Student: The target is bovine centromere protein X: MEETGAVFRKELVSKLLHLHFKDKKTKVSGDALQLVAELLKIFVVEAAIRSVRQAQAEGLAHVDVEQLEKVLPQLLLDF

The starting design is a 94-residue minibinder: DMEEEIEKYIGELLIEALERAIEREEKNGNEKMAKYLKALVKLLKIVERMDEEPVPAEEIKEAVEEVIDLVDKYGIPSKFFKAVVSKAKEIFDS

How do they fit together?

Tutor: Every structure and outcome here is computed, and none is measured. The site is largely helical and nonpolar. Binder helix 1 lies along target Phe43, Val44, Ala47, Ala48 and the stretch from Val63 to Leu72, with salt bridges to Glu69. Helix 2 covers target Leu40, Lys41 and Leu76, helix 3 reaches Leu33, and helix 4 meets Ala32, Leu39, Phe43 and the terminal Phe79.

Student: Each trial changes the incumbent, the best binder so far. How does the first fare, with leucine 13 to serine, glutamate 16 to valine and phenylalanine 81 to proline?

Tutor: It ranks far worse. In the start, binder Leu13 rests on target Val63 through Val65 and Leu68, binder Glu16 on Val65, and binder Phe81 on Leu40 and Phe43. The variant has no reliable placement. Serine removes nonpolar surface and proline may distort helix 4, but their effects cannot be separated.

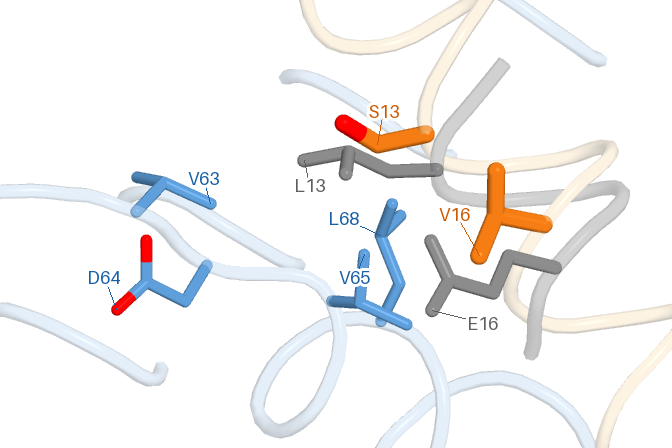
Leucine 13 to serine and glutamate 16 to valine by target Val63, Asp64, Val65 and Leu68, with old side chains gray, new ones orange and target residues blue. Here and below, any dashes link polar atoms that lie close in one sampled model; the description keeps to bonds found in a majority of the models.

Student: What about glutamate 7 to tyrosine with phenylalanine 80 to arginine?

Tutor: That pair is expected to reduce affinity. Binder Tyr7 settles against target Leu12, Val44 and Val45 and hydrogen-bonds to Lys41, where glutamate only grazes the surface. Binder Arg80 keeps the backbone hydrogen bond to target Phe79 but trades Leu39 for Asp78. Elsewhere, binder Arg24 loses its salt bridge to target Glu69, which may offset the new contacts.

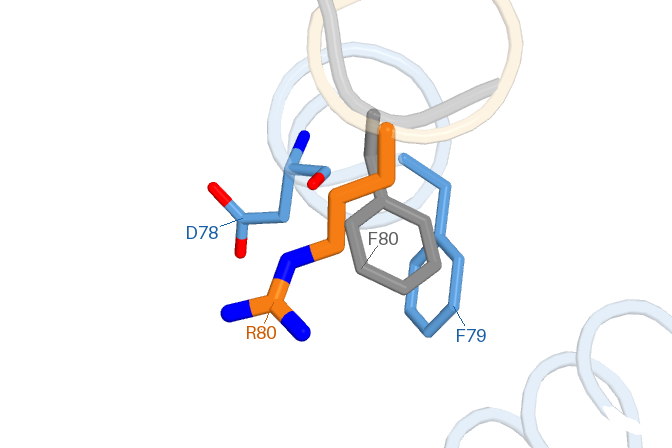
Phenylalanine 80 to arginine beside target Asp78 and Phe79, with the old binder overlaid on the new pose.

Student: And alanine 17 to arginine, valine 64 to methionine and lysine 87 to tryptophan?

Tutor: The calculation strongly disfavors them. Binder Ala17 sits against target Leu68 and Glu69, while the other two positions only brush the target. All three side chains grow, so crowding is plausible, though there is no trustworthy pose to confirm it.

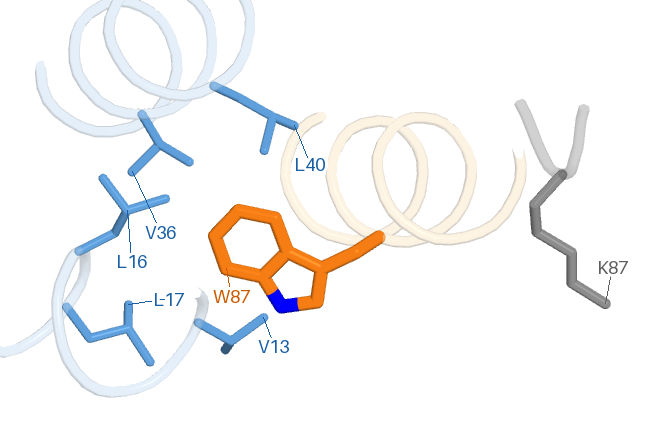
Lysine 87 to tryptophan, overlaid near target Val13, Leu16, Leu17, Val36 and Leu40.

Student: What comes of tyrosine 9 to phenylalanine and arginine 20 to histidine?

Tutor: A large predicted loss. Binder Tyr9 hydrogen-bonds to the backbone of target Val63, and binder Arg20 pairs with target Glu69. Phenylalanine lacks the hydroxyl, and histidine is shorter and mostly neutral, so both links probably suffer. The new arrangement is too uncertain to inspect.

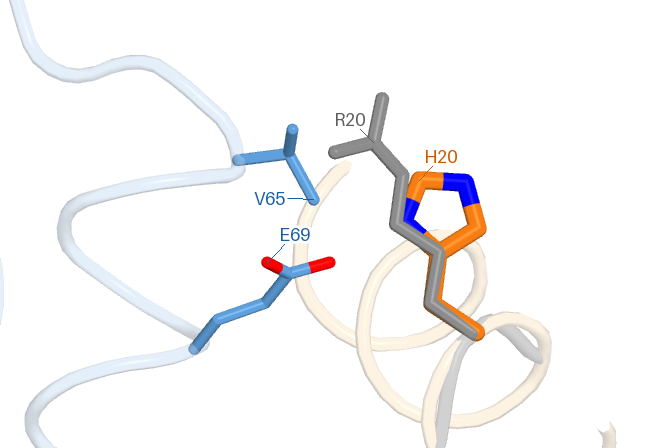
Arginine 20 to histidine, overlaid beside target Val65 and Glu69.

Student: How about serine 78 to alanine with phenylalanine 80 to arginine?

Tutor: This is inferior by the score. In the binder's loop, Ala78 cannot make serine's hydrogen bond to the backbone of target Phe79. Binder Arg80 leaves target Leu39 and approaches Arg9, a like charge, while binder Glu7 replaces Asp51 as the partner of target Lys41. Repulsion may contribute in this pose, but neither change is tested alone.

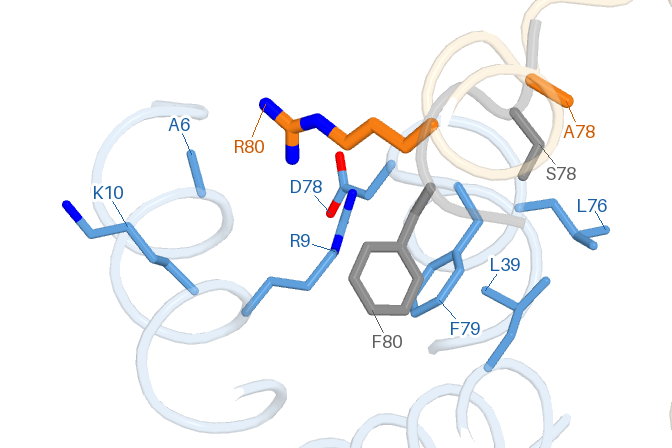
Phenylalanine 80 to arginine and serine 78 to alanine, with target Arg9, Leu39 and Phe79.

Student: Next come valine 67 to leucine and isoleucine 91 to leucine.

Tutor: They are expected to enhance affinity, and both enter the incumbent. Binder residue 91, in helix 4, moves from target Ala32 to His20 and Phe21, larger surfaces that may suit leucine. Binder residue 67 has no lasting target contact before or after, so any contribution probably comes through the binder's own packing.

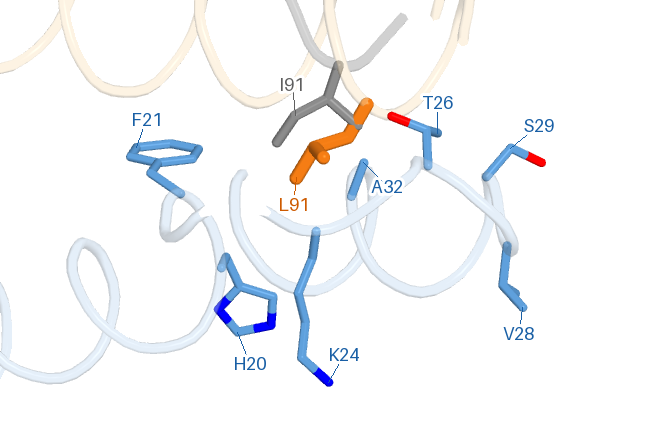
Isoleucine 91 to leucine near target His20, Phe21 and Ala32.

Student: On that background, what do leucine 18 to methionine, phenylalanine 81 to asparagine and glutamate 90 to histidine do?

Tutor: They rank far worse, and no dependable complex emerges. In the incumbent, binder Leu18 meets target Leu72, and binder Phe81 covers target Leu40, Phe43 and Phe79; binder Glu90 makes no regular contact. A small polar asparagine on that oily patch is a reasonable suspect.

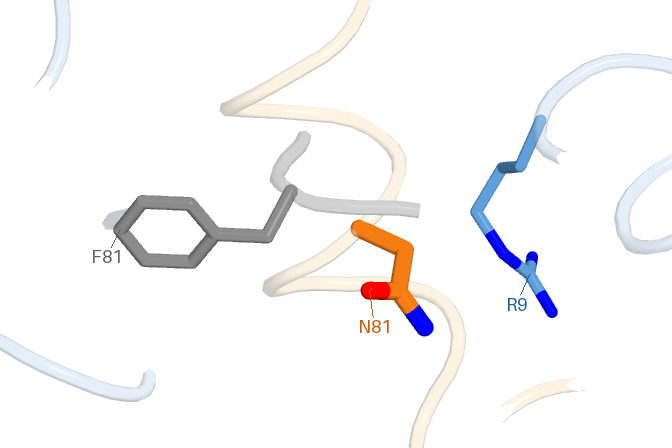
Phenylalanine 81 to asparagine, overlaid near target Arg9.

Student: And glutamate 7 to isoleucine with phenylalanine 80 to arginine?

Tutor: The result is a predicted loss. Binder Ile7 picks up target Leu12, and binder Arg80 retains target Leu39 and Phe79 while giving up Val13. With packing also gained elsewhere, the contacts do not explain the decline.

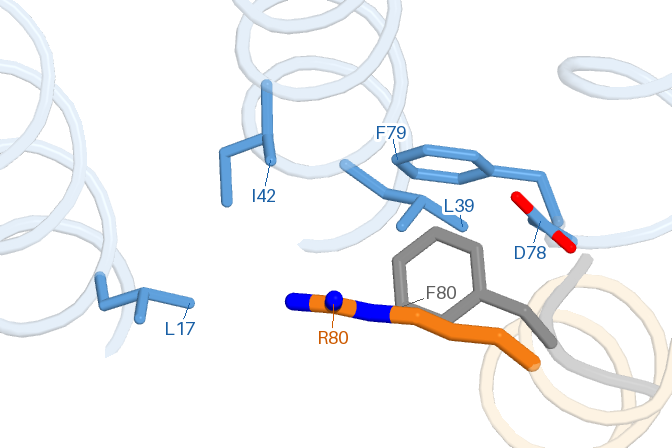
Phenylalanine 80 to arginine, overlaid among target Leu39, Ile42, Asp78 and Phe79.

Student: What of asparagine 28 to arginine and isoleucine 60 to valine?

Tutor: The calculation disfavors them. Binder residue 28 has no stable target partner in either form, and Val60 still reaches target Leu33. However, binder Leu44 loses target Phe43, and binder Val47 loses Leu40 and Lys41. Perhaps the smaller valine in helix 3 supports helix 2 less well.

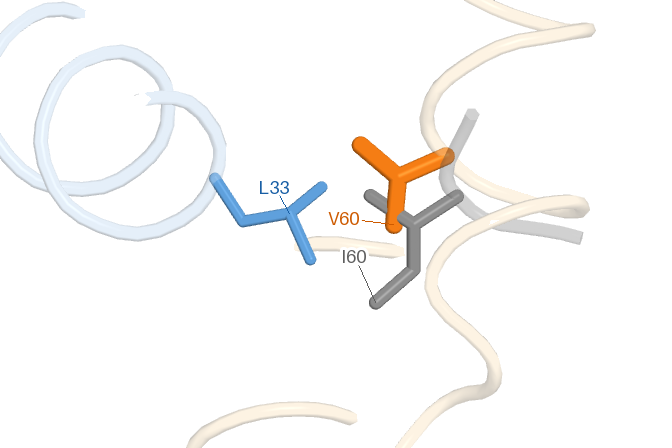
Isoleucine 60 to valine beside target Leu33.

Student: Then leucine 37 to tyrosine, aspartate 51 to tyrosine and phenylalanine 80 to leucine?

Tutor: Affinity is expected to fall. Binder Tyr37 stays on target Leu76, but neutral Tyr51 gives up the salt bridge to target Lys41. Binder Leu80 holds target Val13 and Phe79 without reaching Leu39. Helix 1 contacts also rearrange, so the cause may be shared.

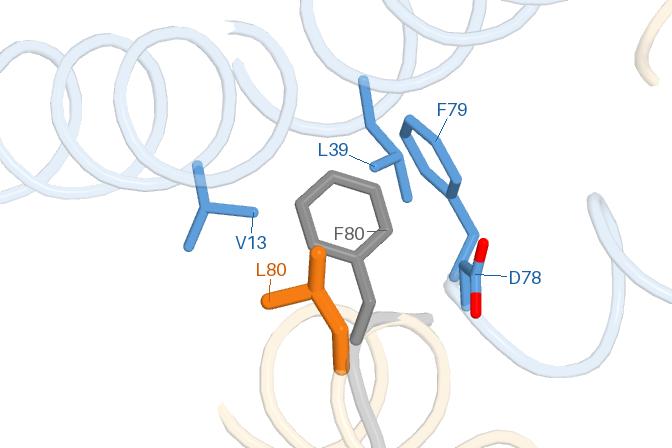
Phenylalanine 80 to leucine among target Val13, Leu39, Asp78 and Phe79.

Student: How do serine 78 to tryptophan and phenylalanine 92 to leucine compare?

Tutor: They are far inferior by the score. Binder Trp78 hydrogen-bonds to the backbone of target Leu76 instead of Phe79, and binder Leu92 keeps target Leu33 while exchanging Ser29 for Ala32. Binder Phe80 loses both target Leu39 and its backbone bond to Phe79, suggesting that bulk in the loop disturbs the grip on the target's terminus.

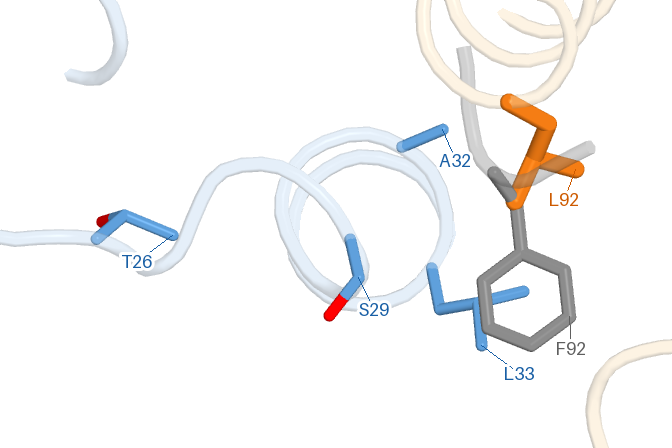
Phenylalanine 92 to leucine by target Thr26, Ser29, Ala32 and Leu33.

Student: What happens with alanine 17 to tyrosine and phenylalanine 81 to isoleucine?

Tutor: The predicted loss is large, and the binder's position is unresolved. Tyrosine may not fit where binder Ala17 meets target Leu68 and Glu69, and isoleucine lacks the ring that lies against target Phe43 and Phe79. Both positions recur in steep declines, though always with other changes.

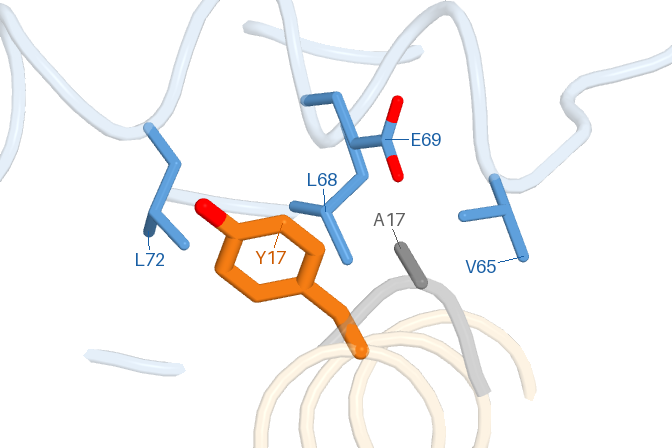
Alanine 17 to tyrosine by target Val65, Leu68, Glu69 and Leu72.

Student: And isoleucine 10 to tryptophan, phenylalanine 80 to arginine and valine 85 to leucine?

Tutor: This ranks far better, and all three are carried forward. Binder Trp10 keeps isoleucine's contacts with target Ala48 and Val63 and extends to Ser51 and Val52. Binder Leu85 reaches target Val36 and Leu39, where valine makes no consistent contact. Binder Arg80 keeps target Phe79 but loses Val13 and Leu39, and binder Tyr9 loses its hydrogen bond. The larger nonpolar side chains plausibly fill unused space, but no single change can take the credit.

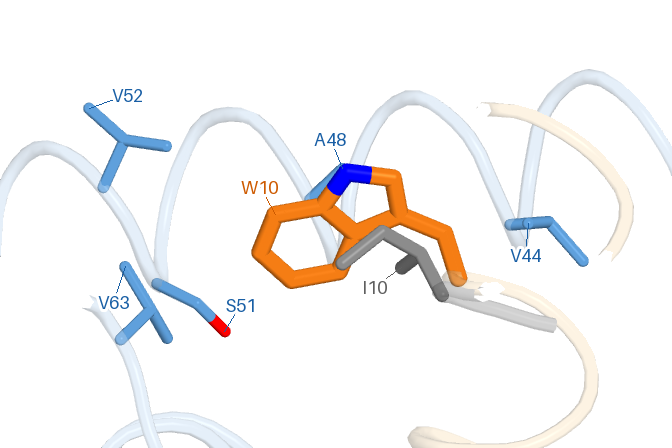
Isoleucine 10 to tryptophan, overlaid by target Val44, Ala48, Ser51, Val52 and Val63.

Student: What about aspartate 51 to leucine with isoleucine 68 to leucine?

Tutor: The ranking is essentially unchanged, so the incumbent stays. Binder Leu51 gives up the salt bridge and only skims target Lys41, while binder residue 68 engages the target in neither form. That bridge appears dispensable here, perhaps because exposed charges are already well served by water.

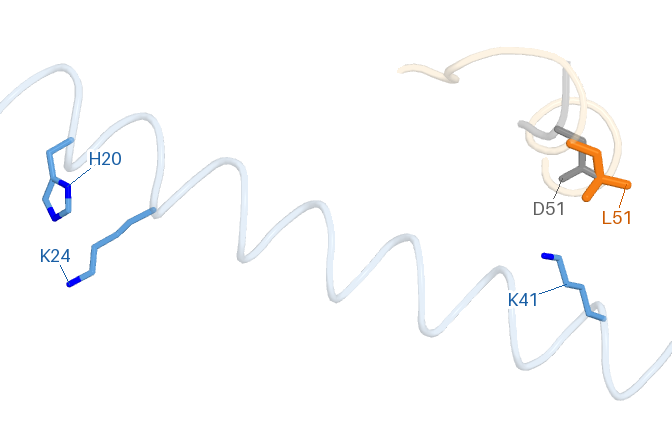
Aspartate 51 to leucine with target His20, Lys24 and Lys41.

Student: And glutamate 3 to aspartate with leucine 37 to glutamine?

Tutor: These are expected to reduce affinity. Binder residue 3 has no persistent contact either way. Binder Leu37 rests against target Leu76, which glutamine hardly reaches, so weakening a nonpolar pairing is the likelier explanation.

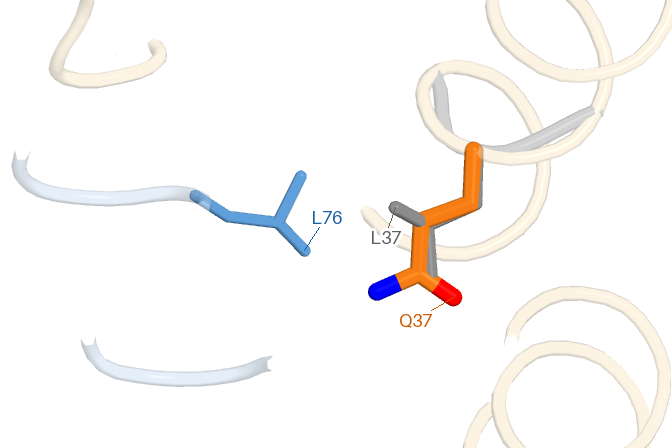
Leucine 37 to glutamine, overlaid beside target Leu76.

Student: How do leucine 13 to lysine, methionine 50 to glycine and arginine 80 to phenylalanine fare?

Tutor: They rank worse. Binder Lys13 largely withdraws from target Val65 and Leu68, and binder Gly50 loses methionine's contact with target Leu33. The restored binder Phe80 keeps the backbone bond to target Phe79 but leans on Arg9. Lost nonpolar packing and glycine's poor helix-forming tendency could both matter, so this does not establish arginine as better at 80.

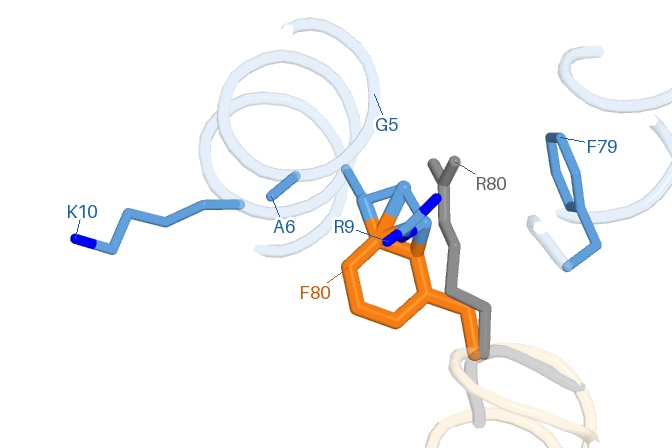
Arginine 80 to phenylalanine, overlaid near target Ala6, Arg9 and Phe79.

Student: What about glutamate 3 to serine with aspartate 51 to leucine?

Tutor: That combination is disfavored by the calculation. Binder Ser3, like glutamate, finds no regular partner. The bridge to target Lys41 goes again, and binder Leu43 loses target Leu40. Since Leu51 also appears in a neutral trial, serine or the combination may be responsible; the contacts do not settle it.

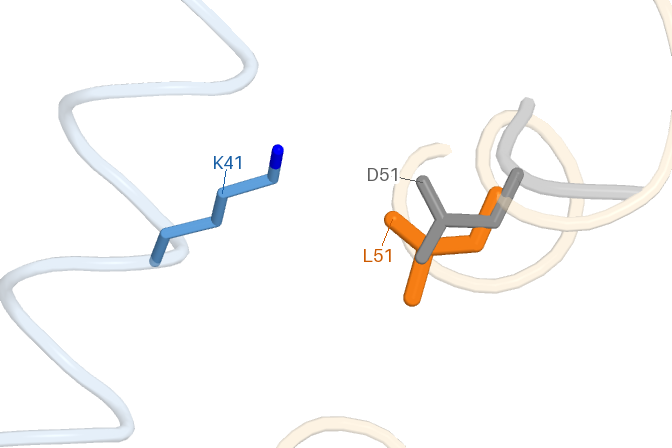
Aspartate 51 to leucine, overlaid beside target Lys41.

Student: And tryptophan 10 to proline with aspartate 51 to leucine?

Tutor: Predicted affinity drops sharply. Binder Pro10 keeps target Ala48 but exchanges Ser51, Val52 and Val63 for Phe8 and Val13. The pose shifts, taking binder Leu51 to target Lys15, Leu16 and Leu19. Proline removes the broad ring and probably disrupts helix 1, making it the main suspect given the milder outcomes of other Leu51 variants.

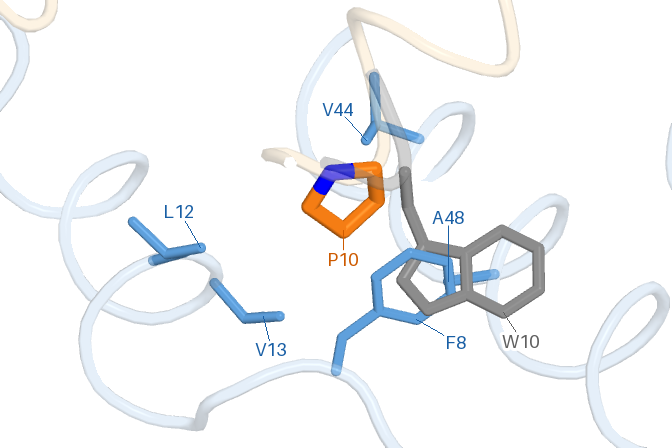
Tryptophan 10 to proline, overlaid among target Phe8, Leu12, Val13, Val44 and Ala48.

Student: What comes of glutamate 7 to isoleucine with serine 78 to alanine?

Tutor: A predicted gain, and both join the incumbent. Binder Ile7 lies against target Lys41, which glutamate only grazes, plausibly using the lysine's hydrocarbon stem. Binder Ala78 gives up the hydrogen bond to target Phe79, so that bond seems unnecessary. Each change also appears in an earlier losing trial, a reminder that a group's outcome need not apply to each member.

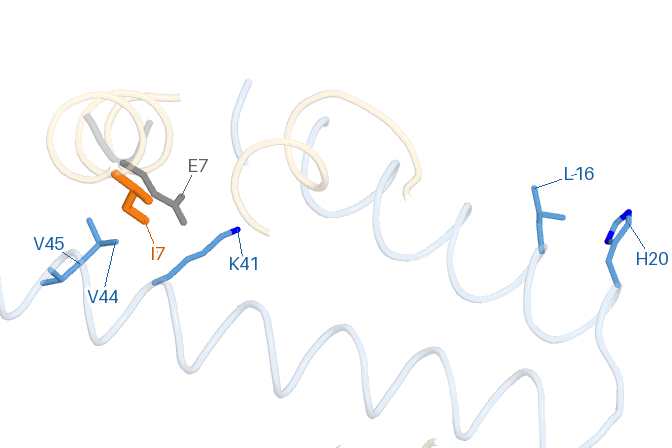
Glutamate 7 to isoleucine near target Lys41, Val44 and Val45.

Student: Which design ranks best overall?

Tutor: This incumbent, far superior to the start by the score: DMEEEIIKYWGELLIEALERAIEREEKNGNEKMAKYLKALVKLLKIVERMDEEPVPAEEIKEAVEELIDLVDKYGIPAKRFKAVLSKAKELFDS

It carries Ile7, Trp10, Leu67, Ala78, Arg80, Leu85 and Leu91, and its interface is confidently predicted. Binder Leu91 now sits on target Asp31 and Ala32, so its earlier contacts do not persist.

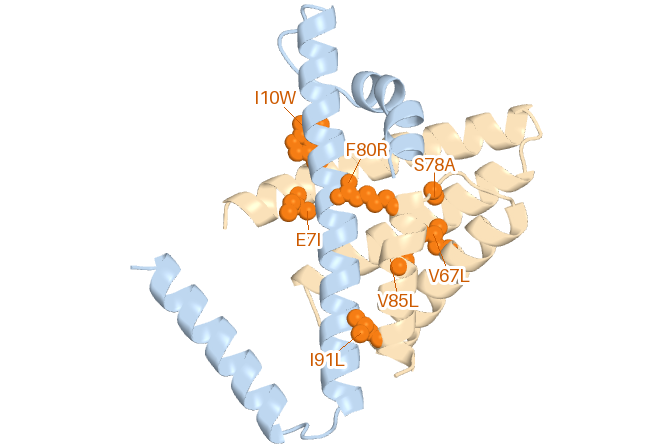
The final complex, with the target pale blue, the binder pale orange and side chains that differ from the start as orange spheres.

Student: So what does this target want from a binder?

Tutor: The predictions favor broad nonpolar coverage, with the caution that every trial combines changes. On binder helix 1, that means tryptophan at 10 against target Ala48, Ser51, Val52 and Val63, leucine at 13 and small alanine at 17 against target Leu68, and arginine at 20 near target Glu69. Isoleucine at 7 suits the final background. Further along the binder, they favor leucine at 37 for target Leu76, phenylalanine at 81 for target Phe43 and Phe79, and leucine at 85 for target Val36 and Leu39.

Binder position 80 keeps its backbone bond to target Phe79 in every incumbent, while its best side chain remains uncertain. The polar links from binder Tyr9, Asp51 and Ser78 look negotiable. The calculation disfavors variants with proline in the contacting helices, bulk at binder 17 or 78, or polar replacements at binder 13, 37 and 81.